# Side-chain replacements in a minibinder for a winged helix-turn-helix regulator

The target was a winged helix-turn-helix transcriptional regulator from Bacillota, possibly a single domain of it.

Target sequence: MRIGTEKRRRKFGEGTEKNRHIELNDTQKRILNFLSDDPNLSAVRLAEQLGISSRNVEKNIKKLKEYGILIRHGSPKNGYWEIVVEN

Starting minibinder sequence: SEEATEEALEEIDRMSPWEKIVNYYALGVALVRAGNSRMFRRMARRALESQSPGSAPNFAKNLARALRRAGFDEELREFERIYEEVMRERAAQ

Predicted starting complex, target first:
């Protein structure tokens, strides 16, 4: 028997965020947008772009990792951020 | 239908960078499941053209990884081929 969860038809964009049941704050969305364009940005560079402290950036990155939206690849120094899209 | 897909492409094209990646992937999955190879290729090209030359490689990497994880190997090869075409066309300009 197939586990029968068909994707619901709906307006694109709306369903993806809704189905996650996680509401991202504005800072988290901005981090994701910057990392989408440049996955090598440091917390310091993100803080510069966002106008907030790098500690605040690191706190939000930690939450995005806990949500399963960000995955670190490679070493802390020589890696990059993957944004998980298939959820 | 092709009309619905074009409408979706226009909506996605107006989204933020992160939302584009997520929603182009979702549209791509729907097109693969519908067996619509033509519109899948059109989606892939539109998505890649929506990216600046600086952002296109990372965008493509994220989308390709999702296709690979979903087991859409043929579609992954098509996407990669289209990526090379778009990059080549840009370099020729």
């Amino acid at each position: 028997m197939r586990i029968g969860t068909e994707k619901r038809r709906r307006k694109f964009g709306e369903g993806t965020e809704k189905n996650r049941h996680i509401e991202l704050n504005d800072t988290q969305k901005r981090i994701l947008n910057f990392l989408s364009d440049d996955p090598n940005l440091s917390a310091v560079r993100l803080a510069e772009q966002l106008g907030i402290s790098s500690r605040n950036v690191e706190k939000n990155i930690k939450k995005l990792k806990e949500y399963g939206i960000l995955i670190r690849h490679g070493s802390p120094k020589n890696g990059y951020w993957e944004i998980v899209v298939e959820n | 239908s092709e009309e619905a897909t074009e409408e979706a492409l226009e909506e996605i094209d107006r989204m933020s960078p992160w939302e584009k990646i997520v929603n182009y992937y979702a549209l791509g999955v729907a097109l693969v499941r519908a067996g619509n190879s033509r519109m899948f290729r059109r989606m892939a090209r539109r998505a890649l053209e929506s990216q600046s030359p600086g952002s296109a490689p990372n965008f493509a990497k994220n989308l390709a990884r999702a296709l690979r994880r979903a087991g859409f190997d043929e579609e992954l090869r098509e996407f990669e081929r289209i990526y090379e075409e778009v990059m080549r066309e840009r370099a020729a300009q």

All structures and binding outcomes here were predicted by computation, and none was measured.

## Ile21 to Lys and Ala66 to Arg

Replacing binder Ile21 with Lys and Ala66 with Arg sent computed binding far below that of the starting design, the initial reference. Ile21, in helix 2, had rested against target Val85, while Ala66, in helix 4, had grazed target Val85 and Glu86. The variant could not be placed reliably on the target. Long, charged side chains may have fitted poorly here, but neither replacement could be blamed individually.

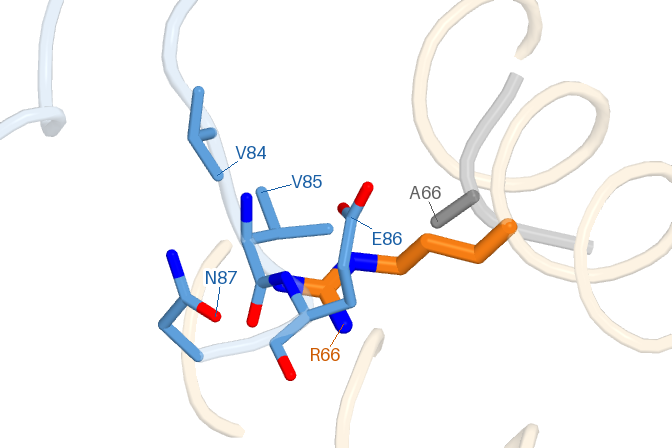
Ala66 to Arg, laid onto the earlier pose near target Val85 and Glu86, with the old side chain gray, the new one orange and target residues blue. Dashes in these pictures mark polar contacts in a single prediction; a bond that most other predictions lack is treated as absent in the text.

## Trp18 to Tyr

The Trp18 to Tyr variant ranked far higher and became the reference. In helix 2, Trp had lain against target Leu24, Leu32 and Asn33. Tyr kept the Leu32 contact and the backbone hydrogen bond to Asn33, and reached target Ile69 and Ile83. The binder shifted, drawing its Ala26 and Leu27 away from target Phe12. The smaller ring may have let it settle more favorably against this hydrophobic patch.

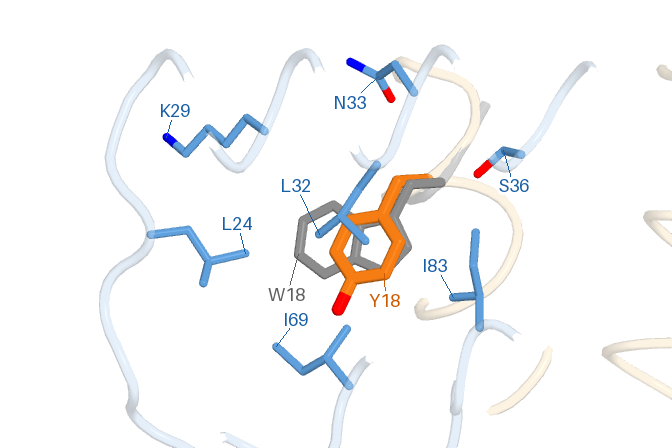
Trp18 to Tyr among target Leu24, Leu32, Asn33, Ile69 and Ile83.

## Pro17 to Asn and Arg65 to Val

With Pro17 to Asn and Arg65 to Val, the design was expected to be a much weaker binder. Asn17 exchanged proline's packing on target Asn33 for a hydrogen bond to target Asp37. Val65 scarcely reached target Glu82, with which Arg had formed a salt bridge. Losing that charge pair, or proline's rigidity at the start of helix 2, may have outweighed the contacts gained by binder Lys61 and Asn62.

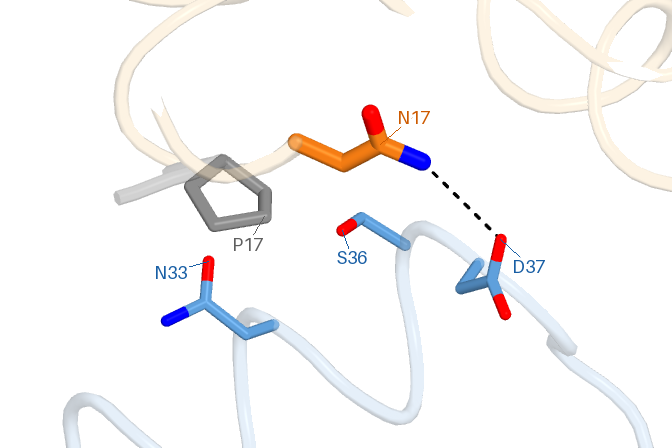
Pro17 to Asn beside target Asn33, Ser36 and Asp37.

## Arg33 to Gln and Ser55 to Ala

Computed binding went up with Arg33 to Gln and Ser55 to Ala, and both joined Tyr18 in the reference. Arg33 had lacked a steady partner, whereas Gln33 lay against target Phe12. Ser55 had only brushed target Asp37, but Ala55 formed a backbone-to-backbone hydrogen bond with target Ser36. Alanine suits a helix and may have eased this close approach. The pose also shifted, bringing binder Val29 onto Phe12 and moving binder Ile21 from target Val85 to Ser36. This comparison alone did not separate the two replacements.

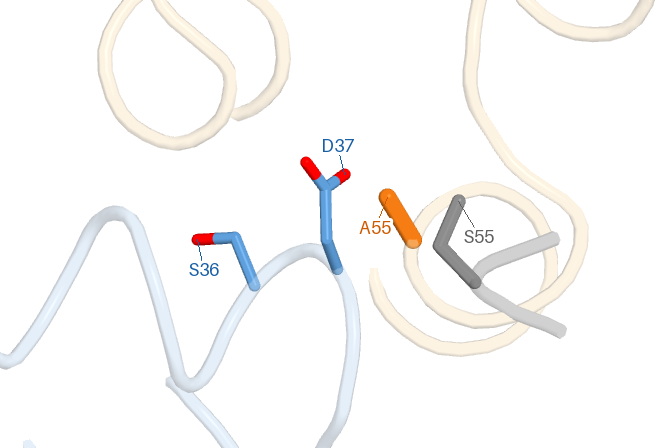
Ser55 to Ala near target Ser36 and Asp37, with the old binder laid onto the new pose.

## Asn62 to Gln and Phe72 to Val

The variant combining Asn62 to Gln and Phe72 to Val ranked far lower. Asn62 had hydrogen-bonded to the backbone of target Ile83 and Val85, and the longer Gln kept only the Ile83 bond. Val72 lost the contact that Phe had made with target Phe12, and binder Val29, Val32 and Gln33 also left that ring as the pose moved. Either the altered reach of the amide or the changed loop residue could have been responsible.

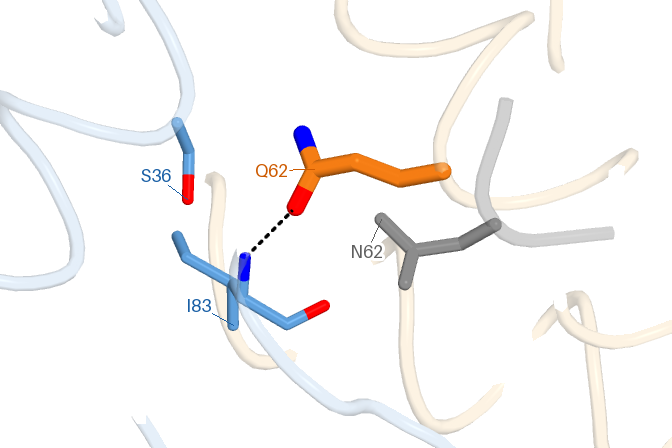
Asn62 to Gln near target Ser36 and Ile83, with the old binder laid onto the new pose.

## Tyr18 to Leu

Tyr18 to Leu brought computed binding down sharply. Tyr had packed against target Leu32, Asn33 and Ile83, but with Leu no dependable arrangement of the complex emerged. Since both Trp and Tyr had supported a defined pose, the patch seemed to need a broad aromatic ring, with hydrophobicity alone being insufficient.

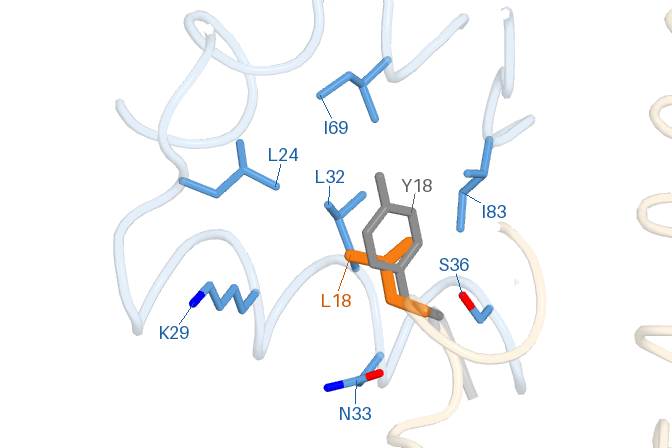
Tyr18 to Leu, laid onto the earlier pose among target Leu32, Asn33 and Ile83.

## Glu75 to Met

After Glu75 to Met, the design ranked about level with the reference, which was retained. Neither side chain at this helix 5 position made lasting contact with the target, which probably explained why removing the charge mattered so little.

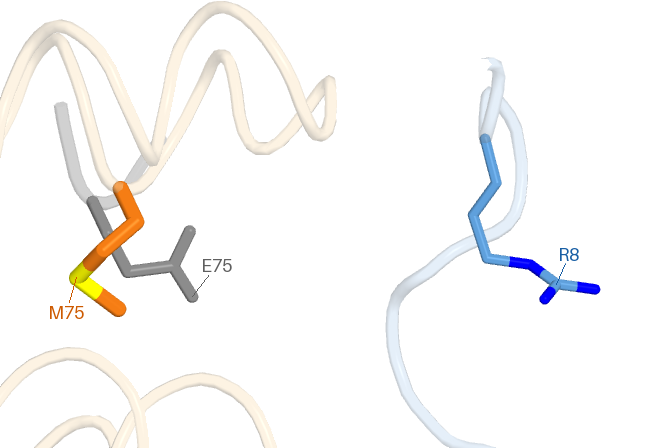
Glu75 to Met, shown with target Arg8.

## Tyr25 to Phe and Val29 to Leu

Tyr25 to Phe together with Val29 to Leu left computed binding essentially unchanged, and neither was kept. Phe25 stayed on target Val85 and also met Glu86, while Leu29 touched target Phe12 as Val had. Both replacements preserved nonpolar packing from helix 2, suggesting that the tyrosine hydroxyl was dispensable and that position 29 had some spare room.

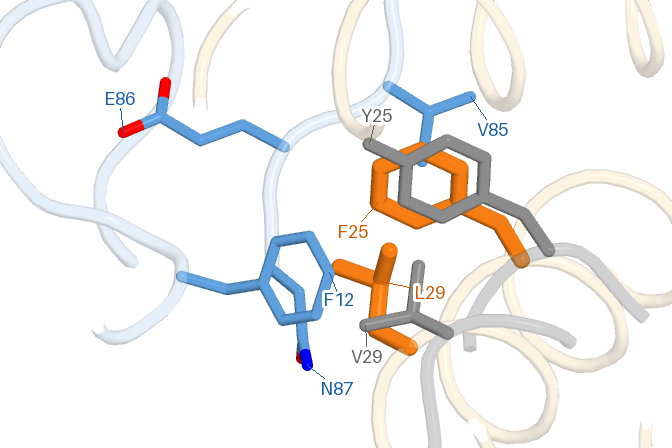
Tyr25 to Phe and Val29 to Leu with target Phe12, Val85 and Glu86.

## Ser16 to Phe and Asn62 to Asp

A much weaker binder was expected from Ser16 to Phe combined with Asn62 to Asp. Phe16 could not reproduce serine's hydrogen bond to target Asn33. Asp62 touched target Ile83 but lost the hydrogen bonds to the backbone of Ile83 and Val85, and it placed a negative charge near target Glu82. The pose shifted as well. Lost hydrogen bonds and charge repulsion were both plausible causes.

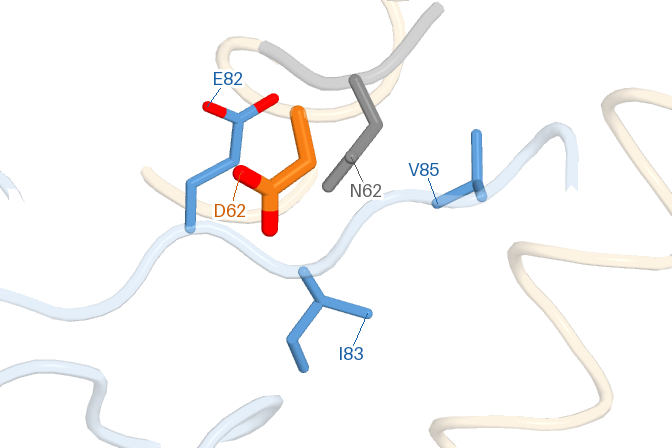
Asn62 to Asp near target Glu82, Ile83 and Val85, with the old binder laid onto the new pose.

## Ala64 to Arg

Computed binding held steady with Ala64 to Arg, and the reference stood. Although helix 4 supplied much of the interface, neither Ala nor Arg at this position engaged the target consistently, so the added bulk and charge apparently lay clear of it.

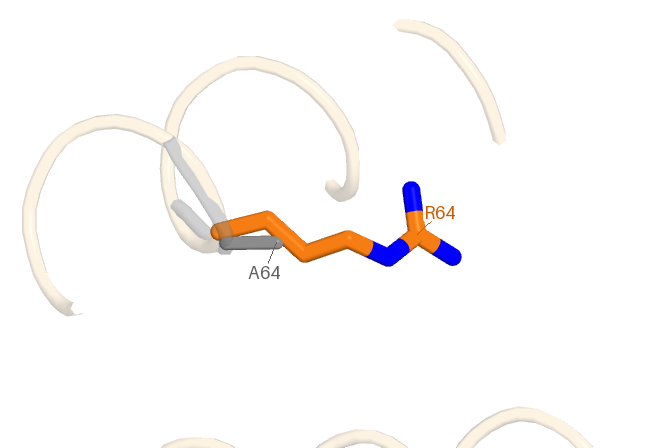
Ala64 to Arg, with no target residue near enough to be drawn.

## Gly54 to Ala and Asn58 to His

The variant carrying Gly54 to Ala and Asn58 to His ranked about the same and was not adopted. Ala54 rested on target Asp37, which Gly had only skimmed. His58 kept the packing against target Glu82 and Ile83 and added Ser36, but lacked asparagine's hydrogen bond to the Ile83 backbone. The added packing may have offset that loss, or the bond may have contributed little.

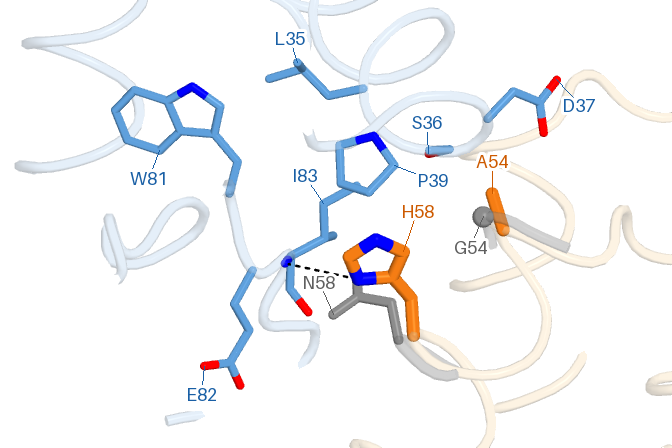
Gly54 to Ala and Asn58 to His near target Ser36, Asp37, Glu82 and Ile83.

## Phe72 to Ile

With Phe72 to Ile, computed binding fell steeply. Ile did not maintain this loop position's contact with target Phe12. The binder also moved, separating its Val32 from Phe12 and breaking the hydrogen bonds from its Ser52 and Ala55 to target Asp37 and Ser36. Like the Val tried earlier, Ile branches next to the backbone, and that shape may have disturbed the loop and the seating of the binder.

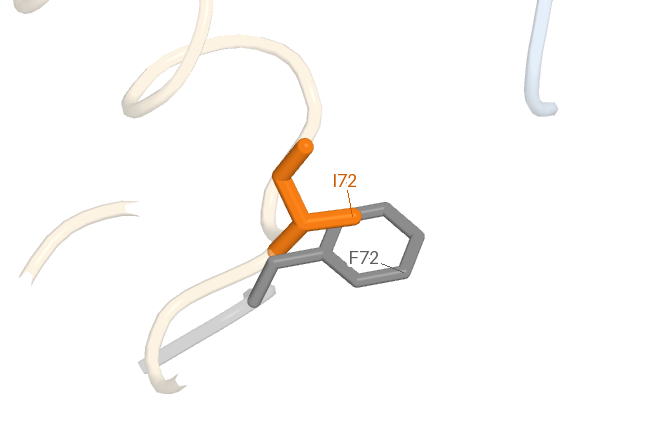
Phe72 to Ile, with the old binder laid onto the new pose and no target residue near enough to be drawn.

## Ala66 to Ile

Ala66 to Ile ranked far below the reference. The alanine methyl group had sat against target Phe12, whereas Ile found no stable contact. In the shifted pose, binder Pro17, Ile21 and Val32 lost their respective contacts with target Asp37, Ser36 and Phe12, although other contacts formed. Along with the earlier Arg66 variant, this suggested that the position had room only for a small side chain.

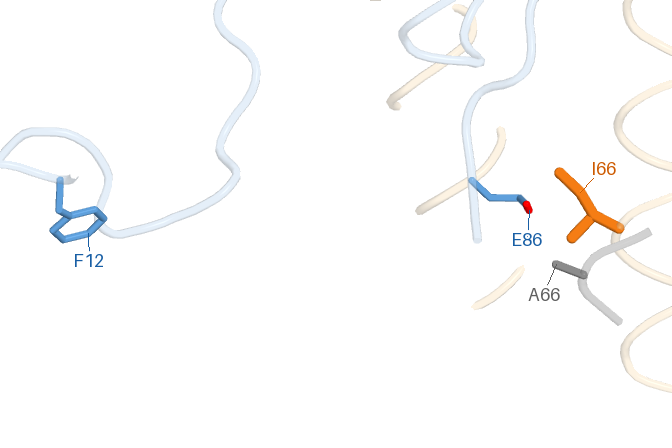
Ala66 to Ile beside target Phe12 and Glu86.

## Tyr18 to Trp and Gln33 to Arg

The reversions Tyr18 to Trp and Gln33 to Arg were expected to give about as strong a binder as the reference, which stayed in place. Trp18 kept tyrosine's contacts and added target Leu24. Arg33 now lay against target Phe12 and hydrogen-bonded to its backbone and to target Arg9.

This variant differed from the starting design only by Ser55 to Ala, so that replacement appeared sufficient for roughly the whole predicted gain. The earlier advantage of Tyr over Trp may therefore have depended on the surrounding sequence and pose.

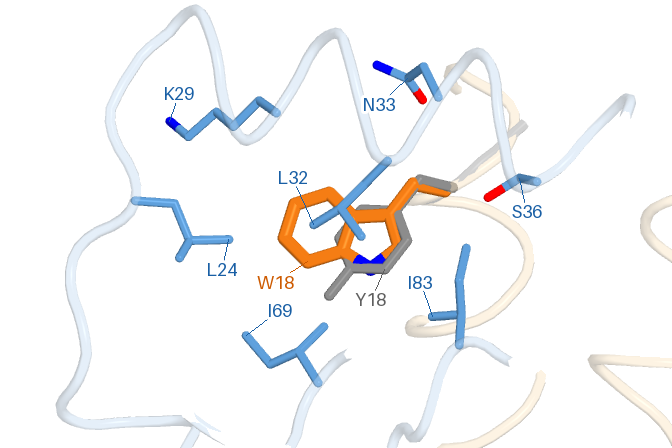
Tyr18 to Trp among target Leu24, Leu32, Asn33 and Ile83.

## Ala70 to Tyr

Ala70 to Tyr made no appreciable difference to computed binding and was not carried forward. Ala, in helix 4, had touched only target Phe12. Tyr spread across target Arg10 through Gly13 and reached Glu86, with hydrogen bonds to Arg10, Gly13 and Glu86. These richer contacts did not explain the flat outcome.

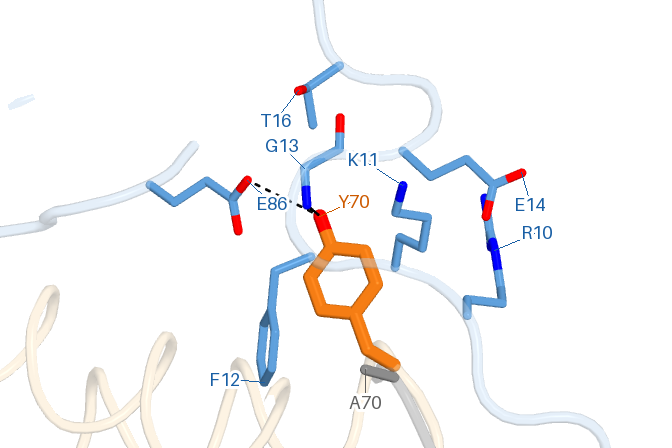
Ala70 to Tyr with target Arg10, Lys11, Phe12, Gly13 and Glu86.

## Phe72 to Gln

The Phe72 to Gln variant ranked alongside the reference without displacing it. Gln gave up the contact with target Phe12, just as Val and Ile had, so that loss alone could not account for their poor outcomes. Gln and Phe both lack a branch next to the backbone, which supported the idea that the loop was sensitive to side-chain shape.

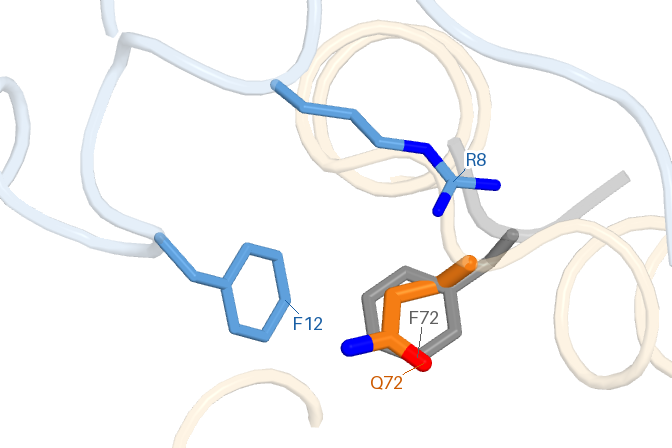
Phe72 to Gln near target Arg8 and Phe12.

## Ser52 to Tyr

Ser52 to Tyr was expected to make a weaker binder. The loop serine had hydrogen-bonded to target Asp37, whereas Tyr merely leaned against it, and binder Asn58 lost its packing on target Ile83. A short hydroxyl side chain probably suited the carboxylate better than a ring that held its hydroxyl much farther out.

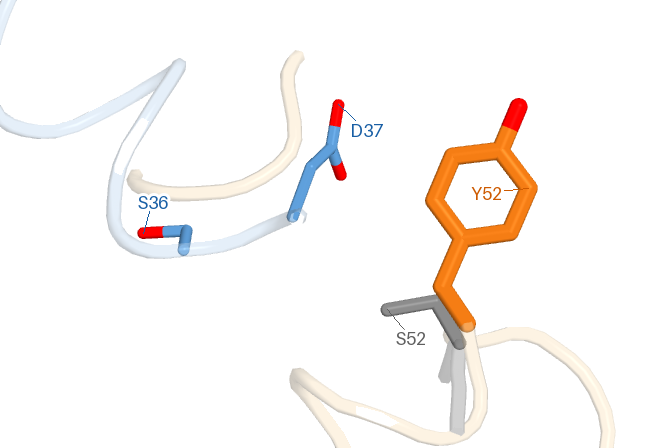
Ser52 to Tyr beside target Ser36 and Asp37.

## Asn58 to Ile

Computed binding stayed about the same after Asn58 to Ile, and Asn was retained. Ile packed against target Ser36 and Ile83 but gave up the Glu82 contact and the hydrogen bond to the Ile83 backbone. Binder Lys61 also stopped packing against Glu82. As with His58, the hydrogen bond seemed replaceable when the side chain still covered Ile83.

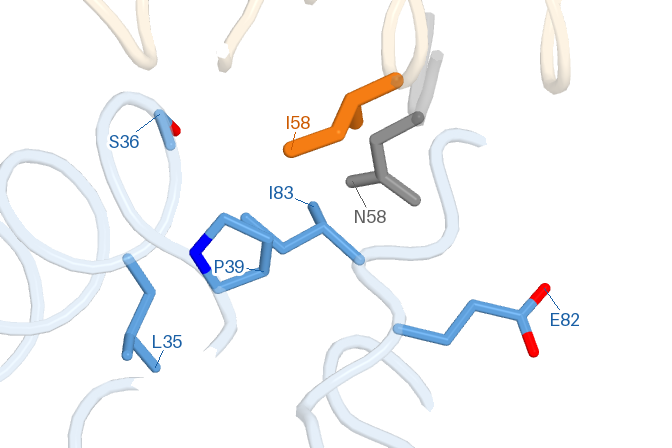
Asn58 to Ile near target Ser36, Glu82 and Ile83.

## The resulting design and the target's preferences

The best design carried Trp18 to Tyr, Arg33 to Gln and Ser55 to Ala. It ranked far higher than the starting design, and its interface was predicted with confidence.

Final sequence: SEEATEEALEEIDRMSPYEKIVNYYALGVALVQAGNSRMFRRMARRALESQSPGAAPNFAKNLARALRRAGFDEELREFERIYEEVMRERAAQ

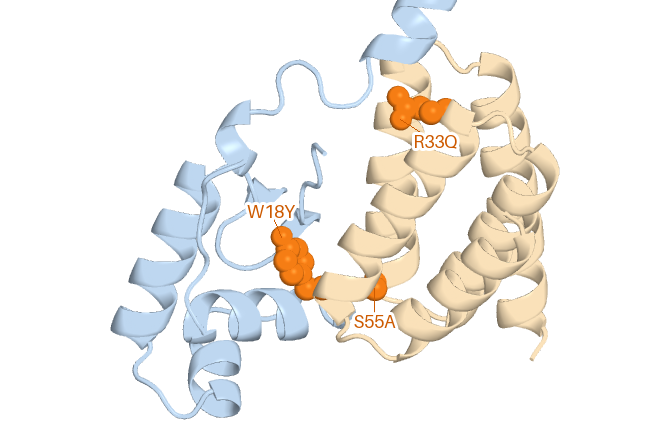
The whole final complex, with the target pale blue, the binder pale orange and the side chains that differ from the start as orange spheres.

The predictions favored an aromatic residue, Tyr or Trp, at binder position 18, against target Leu32, Asn33 and Ile83. Beside target Ser36 and Asp37 they favored small binder residues: Ala55 for a close backbone approach and Ser52 for a hydrogen bond. Target Phe12 was surrounded by a largely nonpolar group from helices 2 and 4, within which position 66 was best kept small.

The favored designs also retained Asn62 against the backbone of target Ile83 and Val85, Arg65 opposite target Glu82, Ser16 and Pro17 at target Asn33, and a nonpolar Ile21. The evidence for each of these came only from paired replacements.

The predictions argued against Leu at binder position 18, bulk at 52 or 66, branching next to the backbone at 72 and, less certainly, a negative charge near target Glu82. Binder positions 25, 29, 33, 54, 58, 64, 70 and 75 tolerated the alternatives tried, but extra contacts alone did not ensure higher computed binding.